A nanobody against an AlpA-family transcriptional regulator

The target's only tryptophan sits in a helix at the binding site, next to an isoleucine and a short way along from an arginine. The protein is an AlpA-family transcriptional regulator from Eubacteriales, possibly just one domain of it, and the binder is a nanobody. Nothing here rests on measurement: every structure and every effect on binding is predicted.

Target sequence: MKKSIYTSYDELPLLLNVKQLADLLGVSDSSVYELIQEDGFPSLRIGKRIVIPKEELRVWISARTKEVQ

Starting nanobody: QVQLQESGGGLVQAGGSLRLSCAASGIISGVLAMAWYRQTPGKQRERIAIILINGSTNYVDSVKGRFTISRDDAKNTMYLQMNSLIPEDTAVYYCNLLRMTSEELLTFWGRGTQVTVSS

The predicted pose of the binder on its target:
Amino acid sequence: MKKSIYTSYDELPLLLNVKQLADLLGVSDSSVYELIQEDGFPSLRIGKRIVIPKEELRVWISARTKEVQ
Amino acid sequence: QVQLQESGGGLVQAGGSLRLSCAASGIISGVLAMAWYRQTPGKQRERIAIILINGSTNYVDSVKGRFTISRDDAKNTMYLQMNSLIPEDTAVYYCNLLRMTSEELLTFWGRGTQVTVSS
């Protein structure tokens, strides 16, 4: 089993691609494609590529977990 | 500071079932994923199930169809329902949590709970 290669926020790229987010979570690319379809998920399309700004991701996670609370 | 505590382990006969719980204290927000790992002596921990912030789940092939990960957000508790247990499932089971908040990425582990499946 492969461990995540990221251990701190600063190590994350400013823009994550699908592969990098999958590596962060330790899941398949397909699981990440499901995640980015969530309402308000902060993905951007640049041509055919999907990128996720790490700061917007952090904000989205915080907002979503506060809402569930 | 987040602390994770597993419970529900024990001895069970092959074919039996167990439900593991992982209670999280101190977690309020920022949880991106929670997972179950297991480890047998002399081997690296392996992740067997994960549940993401959106509820999506993923399993390794050896437990698909037999194990179900779930969570109860109101109780800050994650579960692993383990059915049709076989001796090869014998291991220490650990819960794991990935949290991203306030410019920090933090990974937390429980102490582990022993599951022993007798033939």
């Amino acid at each position: 089993m492969k461990k995540s290669i990221y251990t701190s926020y600063d190590e994350l790229p400013l823009l994550l691609n699908v592969k990098q987010l999958a590596d962060l979570l330790g899941v398949s690319d397909s699981s990440v494609y499901e995640l980015i379809q969530e309402d308000g998920f902060p993905s951007l399309r640049i041509g055919k590529r999907i990128v996720i700004p790490k700061e917007e991701l952090r904000v989205w996670i915080s907002a979503r977990t506060k809402e569930v609370q | 500071q987040v602390q994770l505590q597993e419970s529900g382990g024990g001895l069970v006969q092959a074919g039996g079932s167990l439900r593991l719980s992982c209670a999280a204290s101190g977690i309020i927000s920022g949880v991106l994923a929670m997972a179950w790992y297991r480890q047998t002596p002399g081997k690296q921990r392996e992740r067997i199930a994960i549940i993401l912030i959106n509820g999506s789940t993923n399993y390794v092939d050896s437990v698909k169809g037999r194990f179900t990960i779930s969570r109860d957000d109101a109780k800050n508790t994650m579960y692993l329902q383990m059915n049709s247990l076989i001796p090869e499932d014998t291991a220490v089971y650990y819960c794991n949590l990935l949290r991203m908040t306030s410019e920090e990425l933090l990974t937390f582990w429980g102490r582990g709970t022993q599951v022993t499946v007798s033939s």

Residues are numbered sequentially along each chain, without an antibody numbering scheme. At the start, the binder's I53, in CDR2, rests against that tryptophan, target W60, and the nearby I61, R64 and T65. The other two binding loops, CDR1 and CDR3, also meet the target, while framework residue R47 hydrogen-bonds to the backbone of target L25 and G26. Every substitution is in the binder. Each variant is made from and compared with the reference, meaning the best design so far.

What is the predicted binding consequence of the N58E variant? Improvement, and a large one. The CDR2 asparagine only grazes target S31. Glutamate lies against target V27 and S28 and hydrogen-bonds to the S28 backbone and to the side chains of S28 and S31. Its longer reach probably brings the carboxylate, a good acceptor, within range of these donors. Binder L52 also gains contact with target V27, while binder L98 leaves target L24. This variant becomes the reference.

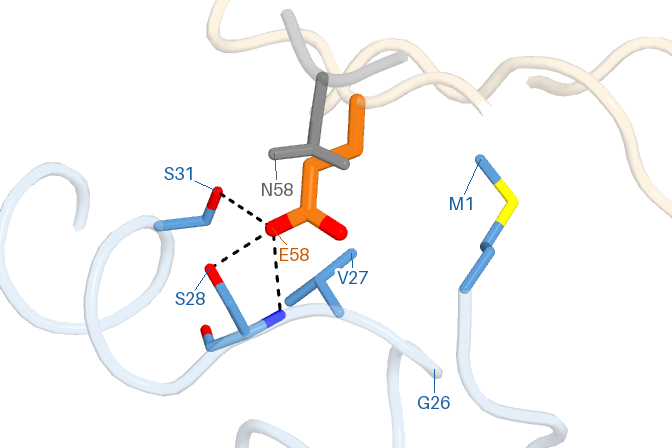
N58E near target V27, S28 and S31, with the old side chain in gray, the new one in orange and target residues in blue. Throughout, dashed lines are the polar contacts of just the one model drawn; the text follows the consensus of the predictions, so the two can differ.

Could you say whether the M100Q variant is expected to bind more tightly or more loosely than the reference? Far more loosely. The CDR3 methionine nestles among target Y9, L57, R58 and I61, and with glutamine no reliable pose emerges. The two side chains are similar in length, so the likely trouble is a polar amide in largely nonpolar surroundings. Methionine stays.

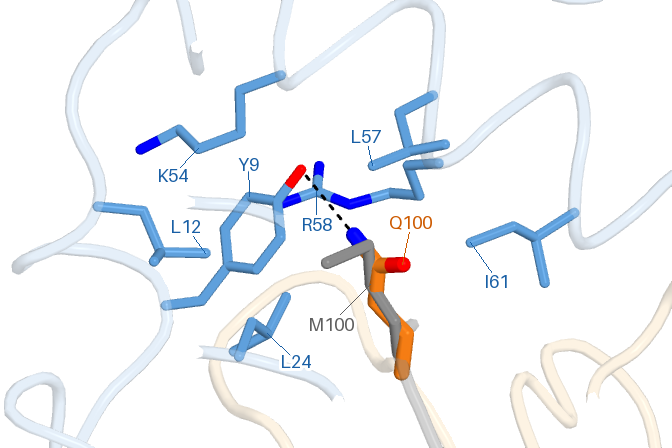
M100Q with target Y9, L57, R58 and I61.

Is predicted binding diminished in the variant combining S56T and L106S? No, it is enhanced. In CDR2, threonine keeps serine's hydrogen bond to target E34 and adds contact with target S31, plausibly through its extra methyl group. Position 106, in CDR3, has no lasting contact before or after, and binder M100 loses touch with target R58. Neither substitution can be credited alone, and both enter the reference.

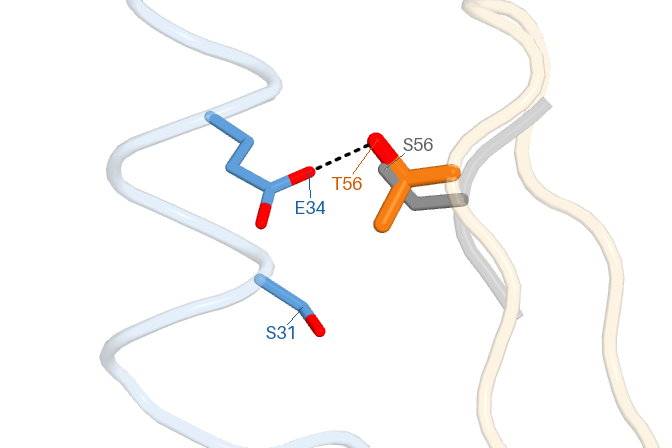
S56T beside target S31 and E34.

Is the variant with S29W and L105I predicted to strengthen or weaken binding? To weaken it. In CDR1, serine skims target T65 and Q69, and the much larger tryptophan only skims S62 and T65. In CDR3, isoleucine meets the same target residues as leucine: S8, Y9, L12 and L24. These contacts neither explain the loss nor show which substitution causes it. Both are dropped.

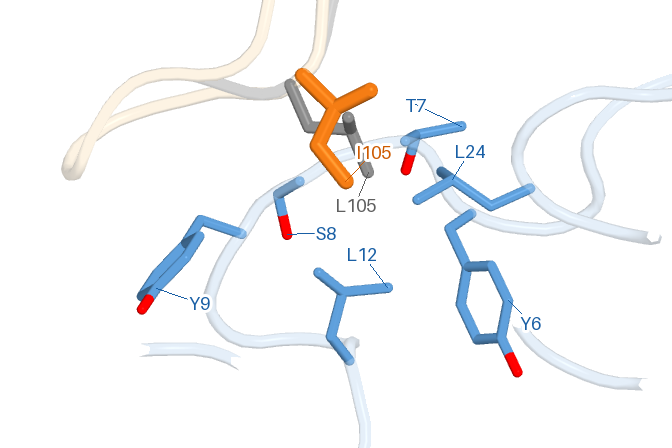
L105I among target S8, Y9, L12 and L24.

What verdict describes the predicted effect of the M100F variant on binding? Decline. Phenylalanine keeps methionine's contacts with target Y9, L57 and I61 and adds L12 and R58, but binder L52 loses target V27. A rigid ring may fit less comfortably than a flexible chain and shift the rest of the interface. The reference keeps methionine.

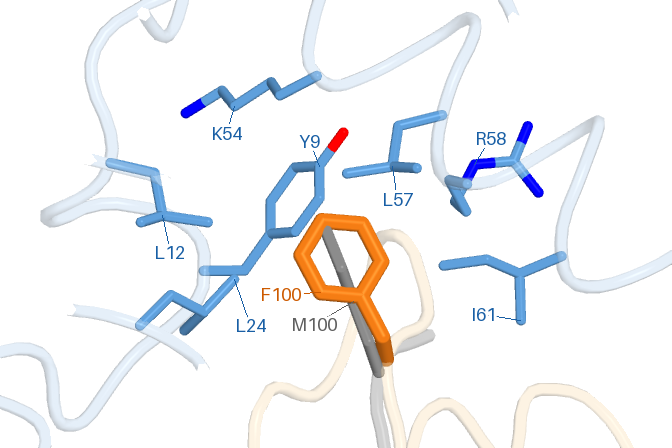
M100F with target Y9, L12, L57, R58 and I61.

Would you expect the G30L variant to bind more tightly or more loosely? Much more loosely, by prediction. The CDR1 glycine makes a backbone hydrogen bond to target T65. Leucine preserves it and adds contact with target I61 and S62, so lost contacts are not the explanation. Perhaps the loop needs glycine's backbone freedom, or its small size this close to the helix. Glycine is retained.

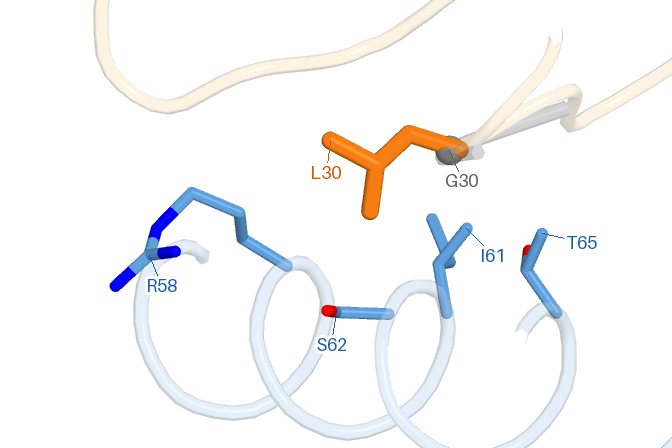
G30L beside target I61, S62 and T65.

Is computed binding diminished in the S29E variant? No, it is about the same. Serine lightly brushes target T65 and Q69, and glutamate brushes only T65. Binder G30 loses its hydrogen bond to target T65, while binder M100 regains target R58. Position 29 seems peripheral enough to tolerate a charge, but with nothing gained overall, serine remains.

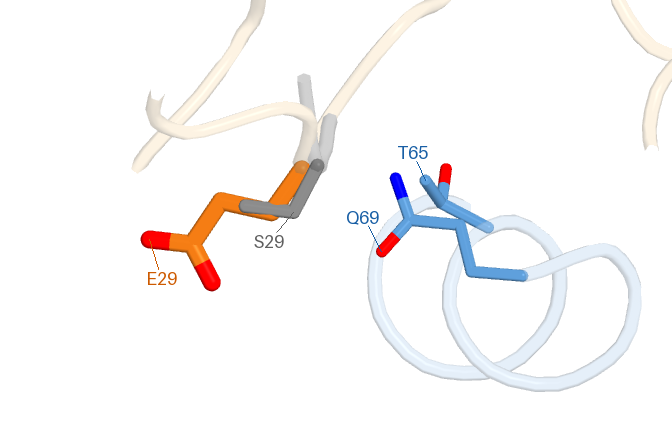
S29E near target T65 and Q69.

Is the L32Q variant predicted to strengthen binding or weaken it? To weaken it greatly. The CDR1 leucine sits against target L25 and I61, bridging two helices, whereas the glutamine variant cannot be placed with confidence. Those hydrocarbon side chains offer an amide no hydrogen-bonding partner, which probably makes it costly to bury. The substitution is discarded.

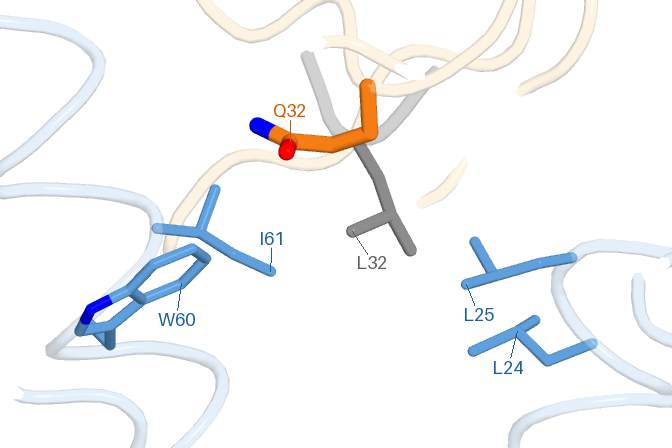
L32Q with target L24, L25, W60 and I61.

What is predicted for binding in the L52G variant? Decline, and a steep one. The CDR2 leucine covers target L25 and V27, where a helix gives way to a loop. Glycine has no side chain to cover them, and the prediction settles on no dependable pose. This nonpolar contact appears important for holding the binder in place, and leucine stays.

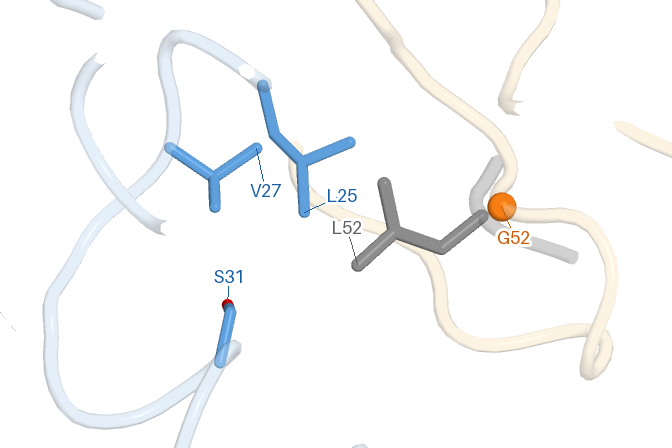
L52G by target L25, V27 and S31.

Could you tell me whether the L52S variant is modelled as binding more tightly or more loosely? Far more loosely. Serine makes only glancing contact with target L25 and V27, where leucine fits snugly. Binder L32 picks up target L24, but that does not compensate. A short polar side chain presumably leaves the patch poorly covered. The reference is unchanged.

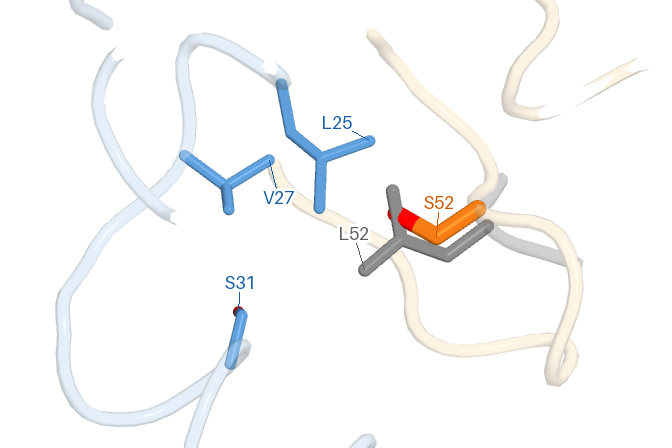
L52S by target L25, V27 and S31.

Is predicted binding diminished in the variant carrying L32F and T56M? Yes, it is diminished. Phenylalanine extends leucine's contacts with target L25 and I61 to L21, L24, L35 and L57. Methionine still touches target S31 and lies against E34, but lacks threonine's hydroxyl and loses the hydrogen bond to E34. Binder L52 also loses target V27. The missing bond or crowding by the ring could be responsible, and neither substitution is kept.

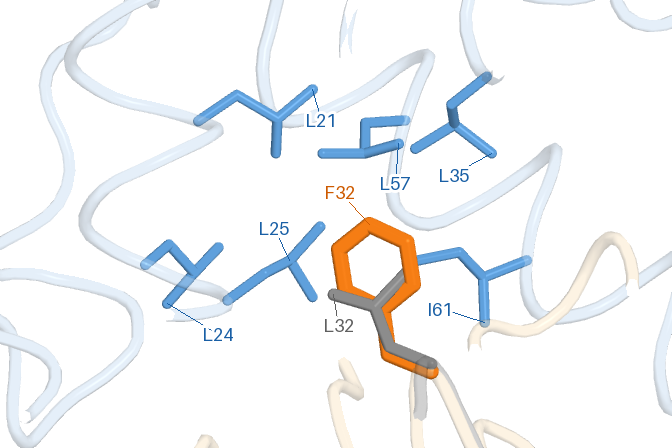
L32F among target L21, L24, L25, L35, L57 and I61.

Is the L52R variant predicted to strengthen or weaken binding? To weaken it severely. With arginine replacing the leucine that lies on target L25 and V27, no trustworthy pose is found. Arginine has plenty of bulk, but its charged tip probably suits this greasy surface badly. Leucine is kept.

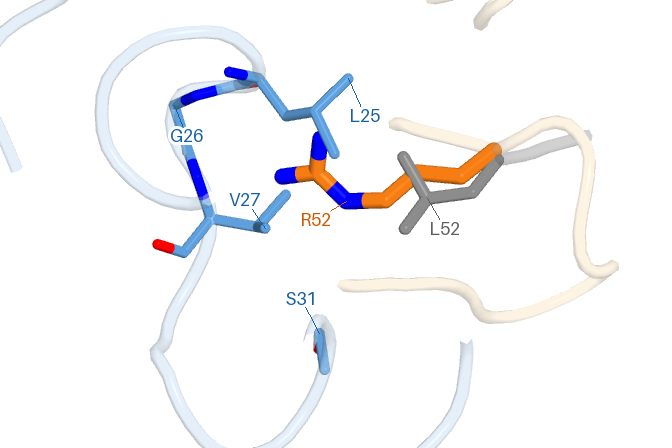
L52R, laid onto the earlier design's pose, near target L25, G26, V27 and S31.

Which word sums up the predicted binding consequence of G30L together with T101W? Decline, by a wide margin. Leucine keeps the backbone hydrogen bond to target T65 and adds contact with R58, I61 and S62. In CDR3, threonine grazes target Y9 and R58, tryptophan grazes only Y9, and binder S102 loses target R58. G30L alone is already strongly unfavorable, so little can be concluded about tryptophan. Both are set aside.

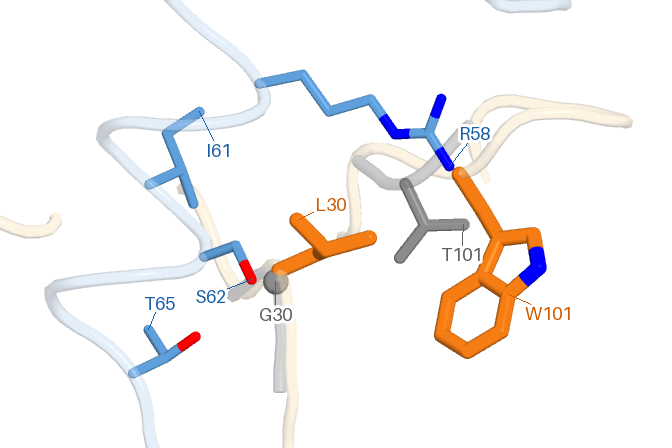
The G30L and T101W variant, with target R58, I61, S62 and T65.

Would you say the E58Q variant is expected to bind more tightly or more loosely? More loosely. Glutamine keeps the contact with target V27 and the hydrogen bonds to the S28 backbone and to S31. It loses the bond to the S28 side chain and fits less closely against S31. Since the lengths match, the carboxylate itself seems to matter: both its oxygens accept hydrogen bonds, whereas an amide trades one for a donor. Glutamate stays.

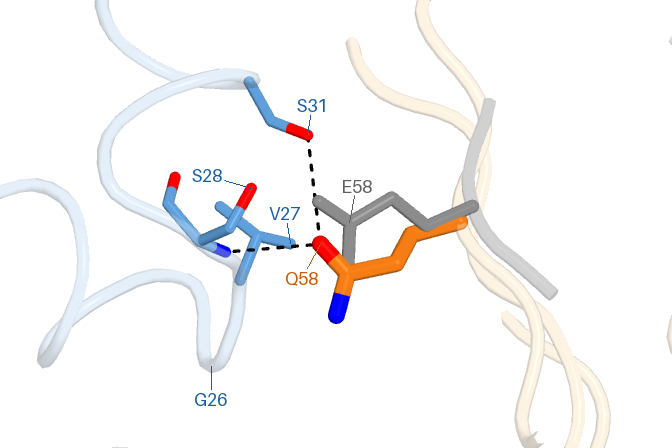
E58Q beside target V27, S28 and S31.

Is modelled binding diminished in the variant with G30F and L52S? Yes, greatly. The reference has binder G30 bonded through its backbone to target T65 and binder L52 resting on target L25 and V27, but this variant has no convincing pose. L52S is very damaging by itself, so the share of the phenylalanine is unknown. Neither is carried forward.

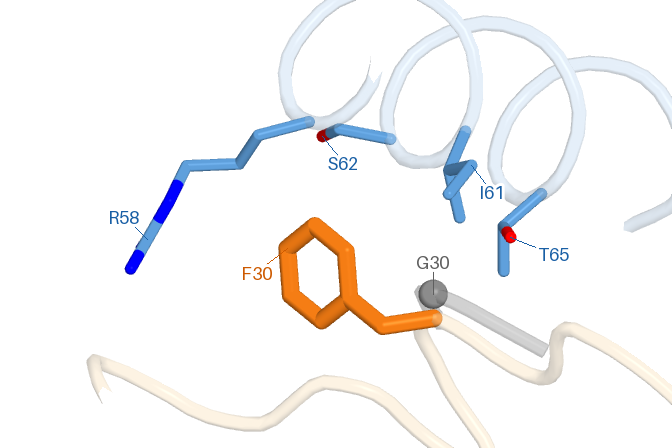
G30F near target R58, I61, S62 and T65.

Is the V31T variant predicted to strengthen or weaken binding? To strengthen it. This CDR1 position only skims target I61 and T65 with either residue, so the contacts do not account for the gain. Threonine keeps valine's branched shape but swaps a methyl for a hydroxyl, which may suit a partly exposed position. V31T joins the reference.

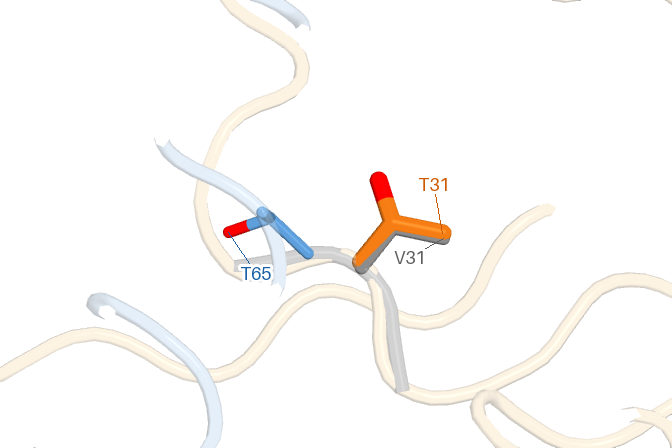
V31T near target T65.

What is the computed binding consequence of the T101F variant? Improvement. Threonine brushes target Y9 and R58, while phenylalanine has no persistent target contact. Its CDR3 neighbors change instead: binder M100 and E103 both gain contact with target R58, although E103 also comes near the like-charged target E55. The ring may act indirectly, by shaping the loop. This variant becomes the reference.

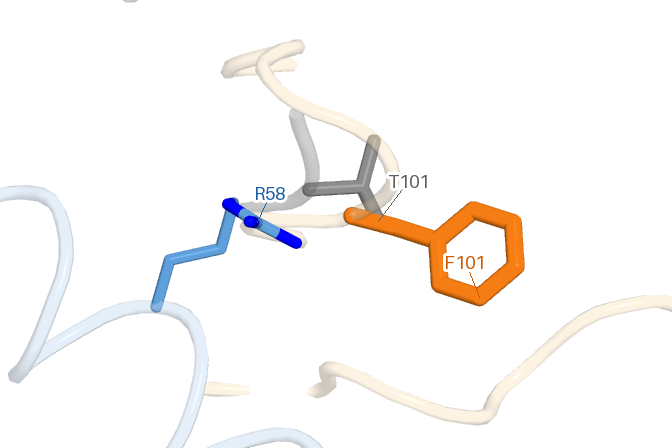
T101F near target R58.

Could you say whether the variant with L52I and E103D is predicted to bind more tightly or more loosely? Much more loosely. Isoleucine, branching closer to the backbone, only grazes target L25, V27 and S31, losing leucine's close fit on L25 and V27. The shorter aspartate avoids target E55 but gives up glutamate's contact with R58 and scarcely reaches Y9. Binder M100 also loses target L57. Either substitution could contribute, and both are dropped.

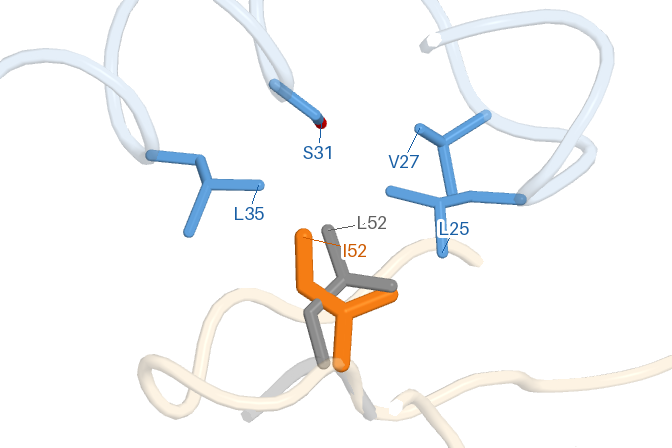
L52I by target L25, V27, S31 and L35.

Is predicted binding diminished when M100F is made in the present reference? Yes, sharply. Methionine lies among target Y9, L57, R58 and I61, but the variant adopts a different pose, with phenylalanine against target E34, L35 and E38. Together with the earlier M100F result, this suggests that the ring fits methionine's site poorly. Methionine remains.

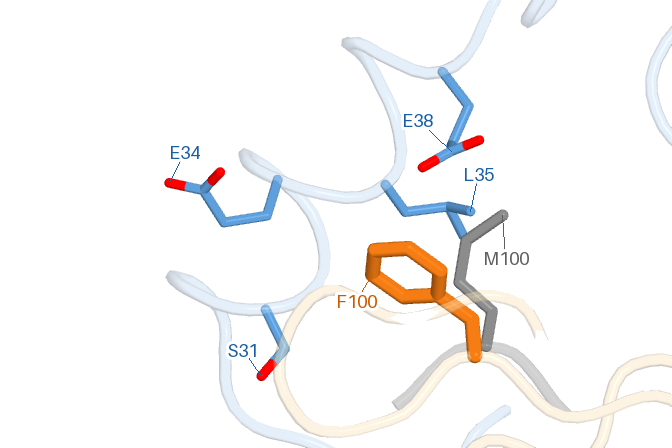
M100F with target S31, E34, L35 and E38, the old binder laid onto the new pose.

The best design overall carries V31T, S56T, N58E, T101F and L106S. It has a confidently modelled interface and is predicted to bind far better than the starting nanobody.

Final nanobody: QVQLQESGGGLVQAGGSLRLSCAASGIISGTLAMAWYRQTPGKQRERIAIILINGTTEYVDSVKGRFTISRDDAKNTMYLQMNSLIPEDTAVYYCNLLRMFSEELSTFWGRGTQVTVSS

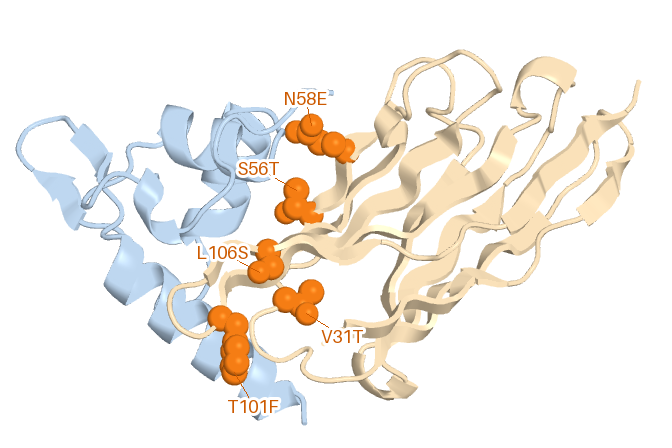
The final complex, with the target in pale blue, the binder in pale orange and the side chains that differ from the start as orange spheres.

For this target, the predictions favor a nonpolar center with closely matched side chains. Binder L32 lies on target L25 and I61, binder L52 on target L25 and V27, and binder M100 among target Y9, L57, R58 and I61. Binder I53 against target W60 and the backbone hydrogen bonds made by binder R47 persist too, though no variant tests them.

Around that center, the predictions favor glutamate at binder position 58 to accept hydrogen bonds from target S28 and S31, and glycine at binder position 30, beside target T65. Threonine at binder position 56 supplies a hydroxyl for target E34, though its benefit is seen only together with L106S. Threonine at 31 and phenylalanine at 101 of the binder also help, despite little direct contact.

The predictions argue against polar replacements at binder positions 32, 52 and 100, a smaller residue at 52, leucine at 30 and phenylalanine at 100. Added bulk that merely touches more of the target is no assurance of better predicted binding.